Side-chain recognition between a helical minibinder and A-type ATP synthase subunit F

The target was subunit F of the A-type ATP synthase from Methanospirillum hungatei JF-1: MEIAVIGNSEFILGFRLAGITKTYAAESDEKVVEYVHKVLDDGKIGILVLNSSDMAKIPVRLRTTLENSVHPTVITLGEEEGGLSMRERIKRSVGVDLWK

The starting design was a minibinder of 65 residues: MSKKEMIDELEREMEENLERAGELIEEAMEEFPEEGEELEKIAIQYINFKNRISQFIRILRKKFL

In silico complex, binder last:
Amino acid sequence: MEIAVIGNSEFILGFRLAGITKTYAAESDEKVVEYVHKVLDDGKIGILVLNSSDMAKIPVRLRTTLENSVHPTVITLGEEEGGLSMRERIKRSVGVDLWK
Amino acid sequence: MSKKEMIDELEREMEENLERAGELIEEAMEEFPEEGEELEKIAIQYINFKNRISQFIRILRKKFL
Repeated sequence: MEIAVIGNSEFILGFRLAGITKTYAAESDEKVVEYVHKVLDDGKIGILVLNSSDMAKIPVRLRTTLENSVHPTVITLGEEEGGLSMRERIKRSVGVDLWK
Repeated sequence: MSKKEMIDELEREMEENLERAGELIEEAMEEFPEEGEELEKIAIQYINFKNRISQFIRILRKKFL
């Protein structure tokens, strides 16, 4: 199981310190898209990590592809744990039923 | 090896690597007290990294376990 991380230098640095070597430093939306395609074509990558900001900025067709992907399984990380907003916590707690 | 065992081992390895990085920061703070302000900024950034890795592991477990 190989893990790839795409994001700016600050985002990937923590993963590199934790021992993840397949990181892609993306400093623009265009680079994020480029590296996403590279990862999807790799075939060896089982887990792809992105932050929510980058996920929101890529084209909807590509985002949908990532959301439906099984290999790689895409993990999206949100705001820093200390910065998670109360609204996000409430939305997650009460779920889709309130928003239907 | 089960998916749980694979994720448990990954978590252990990532935590060990981060612990080594934290030990280096602590050693630097003791050896270079004159650099305390810059080292403090690095230590704060290191805490943010630990939190992000914890978030990653929690989400990974949720997806696979």

The site was largely hydrophobic. A target helix presented Phe11, Leu13, Gly14, Phe15, Leu17 and Ala18, with the acidic Glu10 near one end, while neighbouring strands supplied Ile3, Ile47, Val49, Thr73, Ile75 and Leu77. The binder's first helix lay against the region around target Ala18, and its second ran from target Glu10 across to the strands.

All structures and outcomes here came from computer prediction, and none from a binding experiment. Each trial was compared with the parent sequence, meaning the best design up to that point.

Trial 1 changed binder asparagine 48 to tyrosine and arginine 58 to lysine, and predicted affinity fell. Neither original residue had a steady partner. Tyr48 reached target Met86 and Lys58 stayed free, while binder Arg52 lost its hydrogen bond to the backbone of target Glu10. New contacts with the target's C-terminal Trp99 and Lys100 brought no net benefit, and the mutations were dropped.

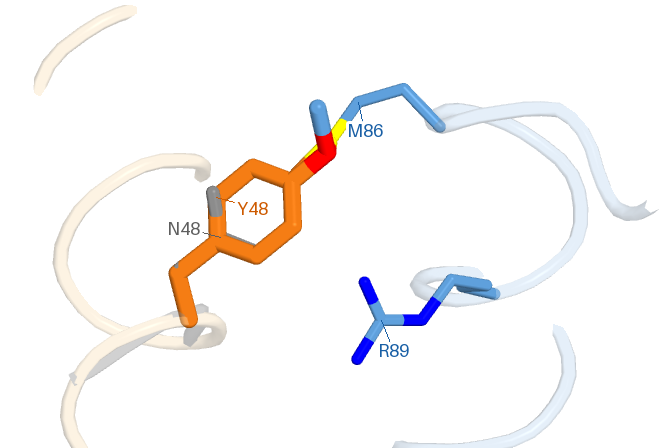
Asparagine 48 to tyrosine is shown near target Met86 and Arg89, with the old binder laid onto the new pose, the old side chain gray, the new one orange and target residues blue. These views use one predicted model apiece and draw its polar contacts as dashes; the text goes by what most predictions agree on, which may be fewer bonds.

Trial 2 combined arginine 20 to glutamate, arginine 52 to isoleucine and phenylalanine 64 to leucine. Predicted affinity held about level, so the parent sequence stayed. Ile52 kept target Phe15 but gave up the arginine's contacts with Glu10, Phe11 and Leu77. Leu64 kept only target Thr73, and position 20 remained outside the interface. A new hydrogen bond from binder Gln45 to target Glu10 may have offset the lost salt bridge.

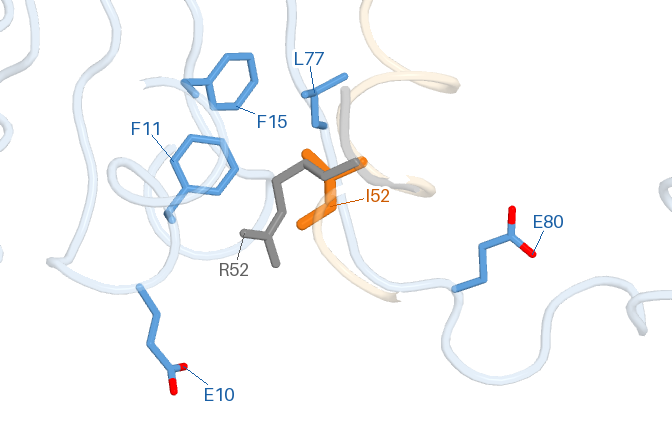
Arginine 52 to isoleucine is shown with target Glu10, Phe11, Phe15, Leu77 and Glu80.

In trial 3, glutamine 45 to arginine, isoleucine 53 to valine and isoleucine 59 to valine together raised predicted affinity. Arg45 took over the salt bridge to target Glu10 from binder Arg52. Val59 lay against target Leu77 as well as Ile75, whereas Val53 only grazed Gly14 and Ala18, its predecessor having rested on Phe15 and Ala18. Position 45 may have been the better place for the positive charge, although no mutation was tested alone. All three entered the parent sequence.

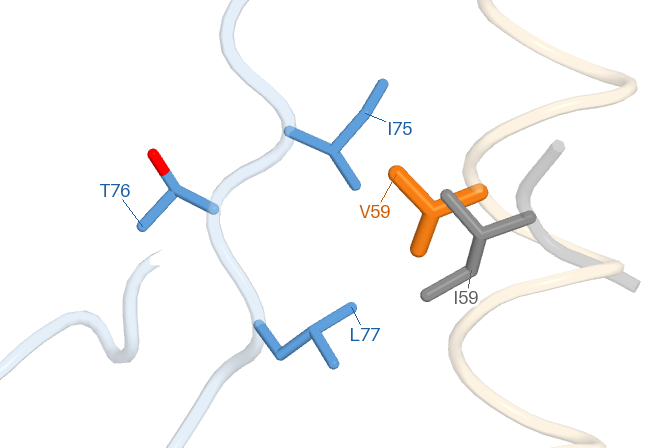
Isoleucine 59 to valine is shown with target Ile75, Thr76 and Leu77.

Trial 4 returned arginine 45 to glutamine and changed serine 54 to tyrosine. Predicted affinity fell, and neither was kept. Gln45 had no steady contact in place of the salt bridge to target Glu10, and position 54 had none before or after. Loss of the charge pair was therefore the likelier cause.

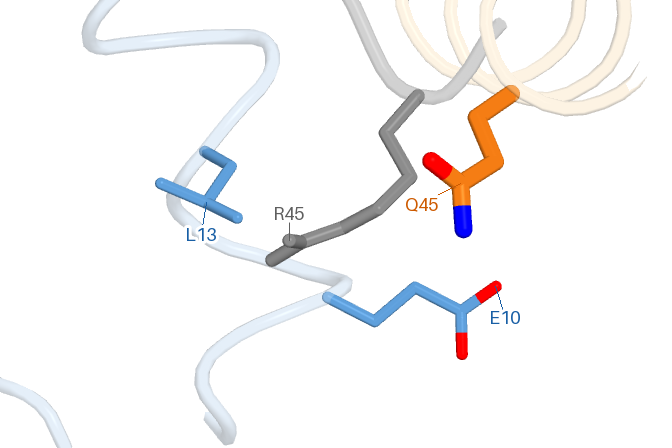
Arginine 45 to glutamine is shown with target Glu10 and Leu13.

Trial 5 introduced arginine 52 to histidine, arginine 58 to aspartate and leucine 60 to tryptophan, and predicted affinity fell sharply. His52 retained target Phe11 and Phe15 but lost Leu77, and Asp58 found no partner. Trp60 met target Ile47 and Ile75 as the leucine had, yet the binder shifted, and its first helix lost target Ile3, Phe15 and Ile20. The bulky indole may have displaced the helices, but its effect could not be separated from the others. The variant was discarded.

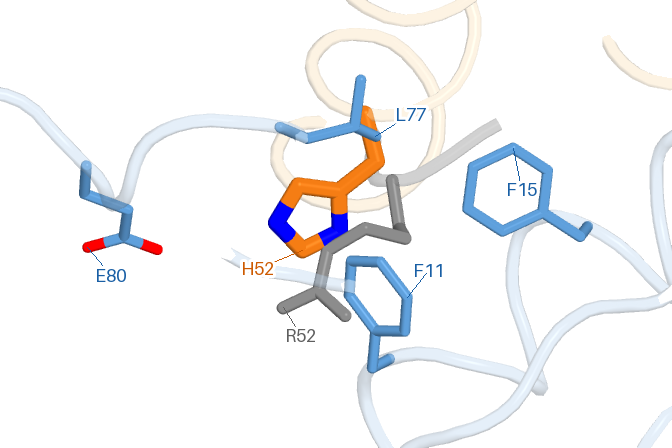
Arginine 52 to histidine is shown with target Phe11, Phe15, Leu77 and Glu80.

In trial 6, leucine 10 to tryptophan and phenylalanine 49 to asparagine left predicted affinity essentially unchanged. Trp10 extended from target Ile3 to Met1 and Ile47. Asn49 gave up target Glu10 and Leu17 but hydrogen-bonded to the backbone of Gly14. Either the ring at 49 was dispensable or gains and losses cancelled, and the parent sequence stood.

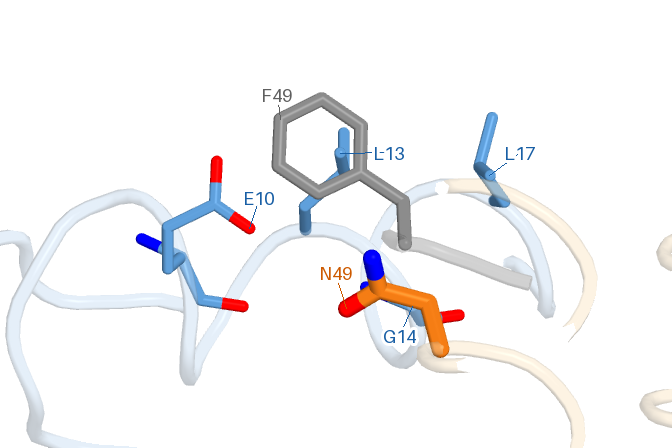
Phenylalanine 49 to asparagine is shown with target Glu10, Leu13, Gly14 and Leu17.

Trial 7 changed phenylalanine 49 to glycine, arginine 52 to isoleucine and valine 53 to isoleucine. Predicted affinity rose, and all three were carried forward. Gly49 merely brushed target Gly14, but binder Arg45 now settled against Glu10 and Leu13, which the ring had formerly touched. Ile52 offered a wholly nonpolar side chain to target Phe11 and Phe15, and Ile53 covered Gly14, Phe15 and Ala18. Ile52 had brought no gain among the mutations of trial 2, so any benefit probably depended on its neighbours, perhaps on Arg45 already pairing with the glutamate.

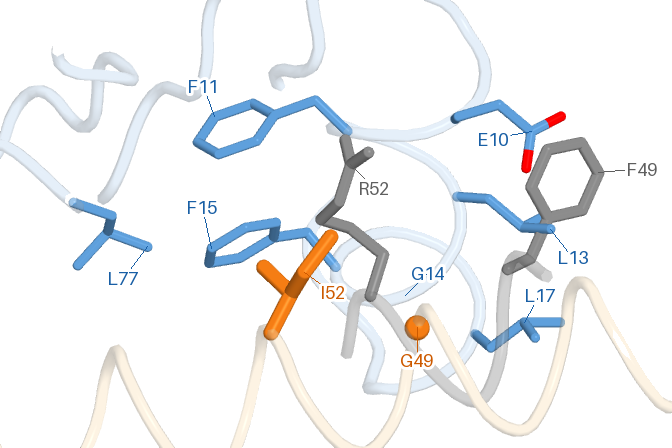
Arginine 52 to isoleucine and phenylalanine 49 to glycine are shown with target residues including Glu10, Phe11, Gly14 and Phe15.

Trial 8 brought together glutamate 40 to isoleucine, isoleucine 53 to asparagine and valine 59 to leucine. A large fall in predicted affinity ruled the set out. Position 40 stayed clear of the target, and Leu59 kept the valine's partners. Asn53, however, exchanged nonpolar contact with target Gly14, Phe15 and Ala18 for a hydrogen bond to the Gly14 backbone. An amide is costly to remove from water, and that bond plausibly failed to repay the cost.

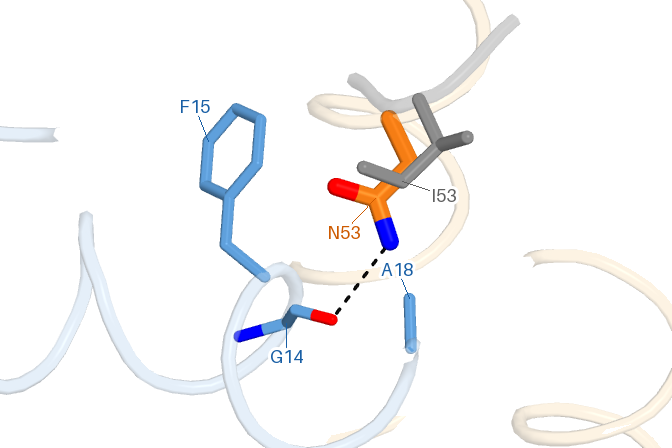
Isoleucine 53 to asparagine is shown with target Gly14, Phe15 and Ala18.

With leucine 18 to valine, glutamine 55 to asparagine and lysine 63 to tyrosine in trial 9, predicted affinity fell steeply. Val18 still touched target Leu17 and Ala18. The shorter Asn55 lost the hydrogen bond to the backbone of target Gly78 and scarcely reached Leu77, while Tyr63 kept Thr73 but lost Ile75. Binder Met14 and Leu60 also lost contacts. The damage may have been spread over both helices, and nothing was retained.

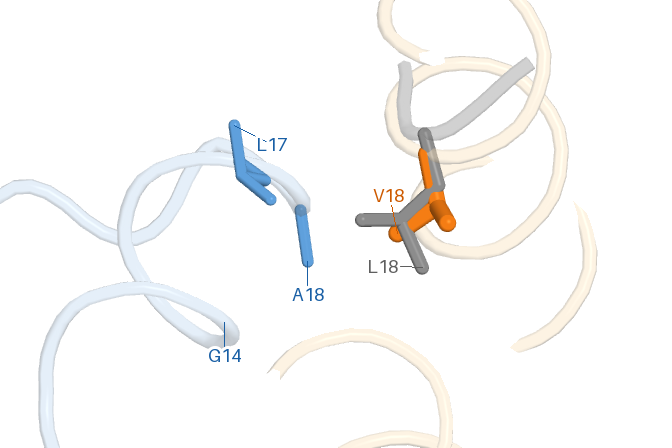
Leucine 18 to valine is shown with target Gly14, Leu17 and Ala18.

Trial 10 paired alanine 21 to leucine with phenylalanine 64 to leucine, and predicted affinity fell. Leu21 made fuller contact with target Leu17 than alanine had, and Leu64 remained on Thr73. Elsewhere, binder Arg45 no longer nestled against target Glu10, and binder Phe56 lost Leu77. A local gain seemed to have come at the expense of central contacts, and the pair was set aside.

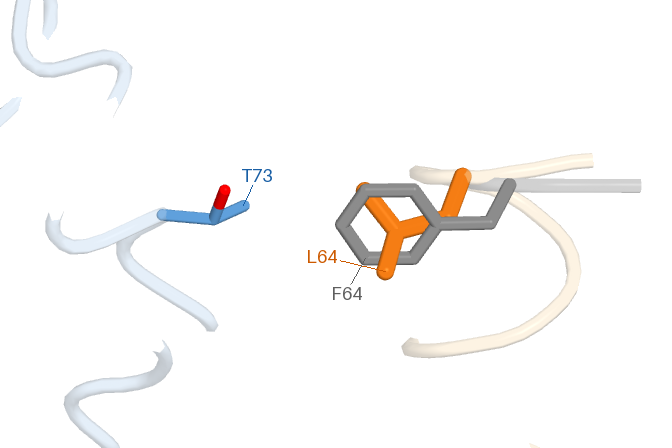
Phenylalanine 64 to leucine is shown with target Thr73.

Trial 11 changed glutamate 40 to aspartate, isoleucine 44 to glutamate and isoleucine 52 to threonine, with no clear effect on predicted affinity. Asp40 had no steady partner, and Glu44 gave up target Ile90. Thr52, branched like isoleucine, preserved contact with target Phe11 and Phe15, which suggested that a compact side chain sufficed there even with a hydroxyl group. The parent sequence was kept.

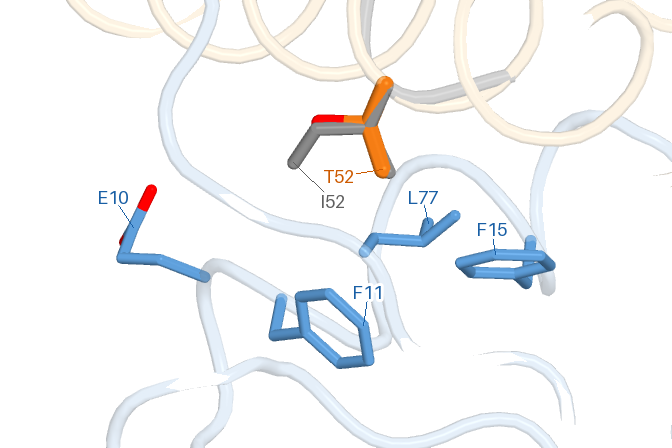
Isoleucine 52 to threonine is shown with target Glu10, Phe11, Phe15 and Leu77.

Trial 12 combined isoleucine 44 to glutamate with phenylalanine 64 to leucine. Predicted affinity stayed about the same, and neither was adopted. Contact with target Ile90 was again lost, and Leu64 only skimmed Thr73, so both contacts appeared peripheral. This tolerance of Leu64 pointed to Leu21 as the likelier liability in trial 10.

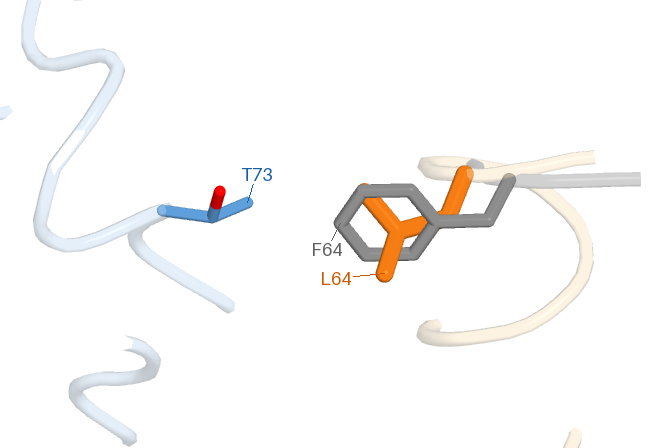
Phenylalanine 64 to leucine is drawn beside target Thr73.

In trial 13, alanine 21 to valine and isoleucine 53 to valine raised predicted affinity, giving a new parent sequence. Val21 rested on target Leu17, which alanine had hardly reached. Val53 kept target Gly14 and Phe15 while releasing Ala18, and binder Phe56 gained Ile47. Valine at 21 may have filled the available space without the disturbance that accompanied leucine.

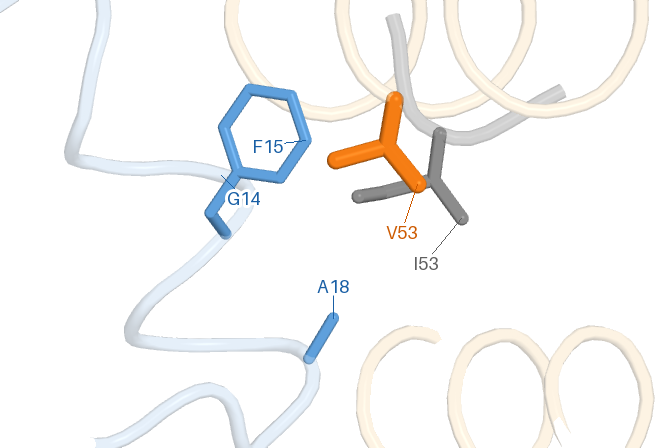
Isoleucine 53 to valine is shown with target Gly14, Phe15 and Ala18.

Trial 14 changed binder methionine 1 to proline and valine 53 to isoleucine, and predicted affinity was little altered. Position 1 remained free of the target. Ile53 regained target Ala18 as binder Phe56 lost Ile47. Valine and isoleucine thus looked nearly interchangeable at 53, indirectly implicating Val21 in the preceding gain. The parent sequence remained in place.

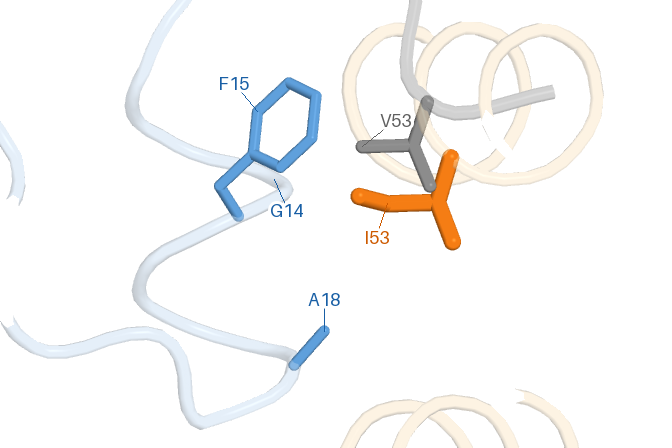
Valine 53 to isoleucine is shown with target Gly14, Phe15 and Ala18.

In trial 15, methionine 6 to arginine, isoleucine 42 to methionine and lysine 50 to arginine left predicted affinity about level and were not kept. Arg6 lost a marginal contact with target Met1, and the other two positions had no steady partners before or after. A new hydrogen bond between binder Asn48 and target Arg89 gave no evident advantage.

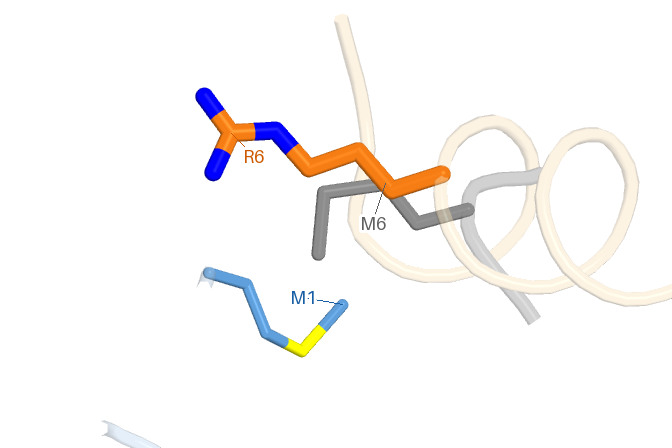
Methionine 6 to arginine is shown with target Met1.

The best design was that of trial 13, whose predicted affinity was far above the start's and whose interface was modelled with confidence. It differed from the start by Val21, Arg45, Gly49, Ile52, Val53 and Val59: MSKKEMIDELEREMEENLERVGELIEEAMEEFPEEGEELEKIAIRYINGKNIVSQFIRVLRKKFL

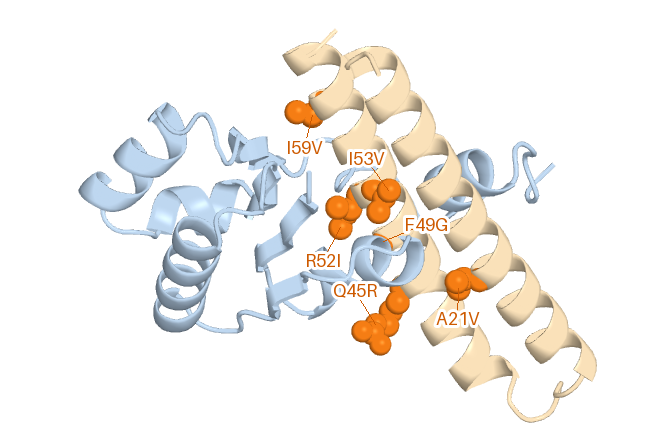
The final complex is shown with the target pale blue, the binder pale orange and the side chains that differ from the start as orange spheres.

The predictions favored a closely fitted hydrophobic face with polar contacts at its edges. Binder Phe56, never mutated, lay at the centre among target Phe15, Ile47, Val49, Ile75 and Leu77, with binder Val59, Leu60 and Lys63 continuing along the strands. Against the target helix, the favored binder residues were valine at 21, valine or isoleucine at 53, and isoleucine or threonine at 52 alongside glycine at 49. Binder Leu10, Met14 and Leu18 completed the nonpolar face. At the edges, binder Arg45 paired with target Glu10, while binder Asn17 and Gln55 hydrogen-bonded to the backbone of target Ala18 and Gly78, respectively.

The predictions disfavored variants that removed the charge at binder position 45, put a polar amide at 53, enlarged 21 to leucine or 60 to tryptophan, or shortened 18 and 55 while placing tyrosine at 63. Each warning was an inference from mutations made in combination. Added contacts with the target's C-terminal region often appeared without any rise in predicted affinity, and were a poor guide to improvement.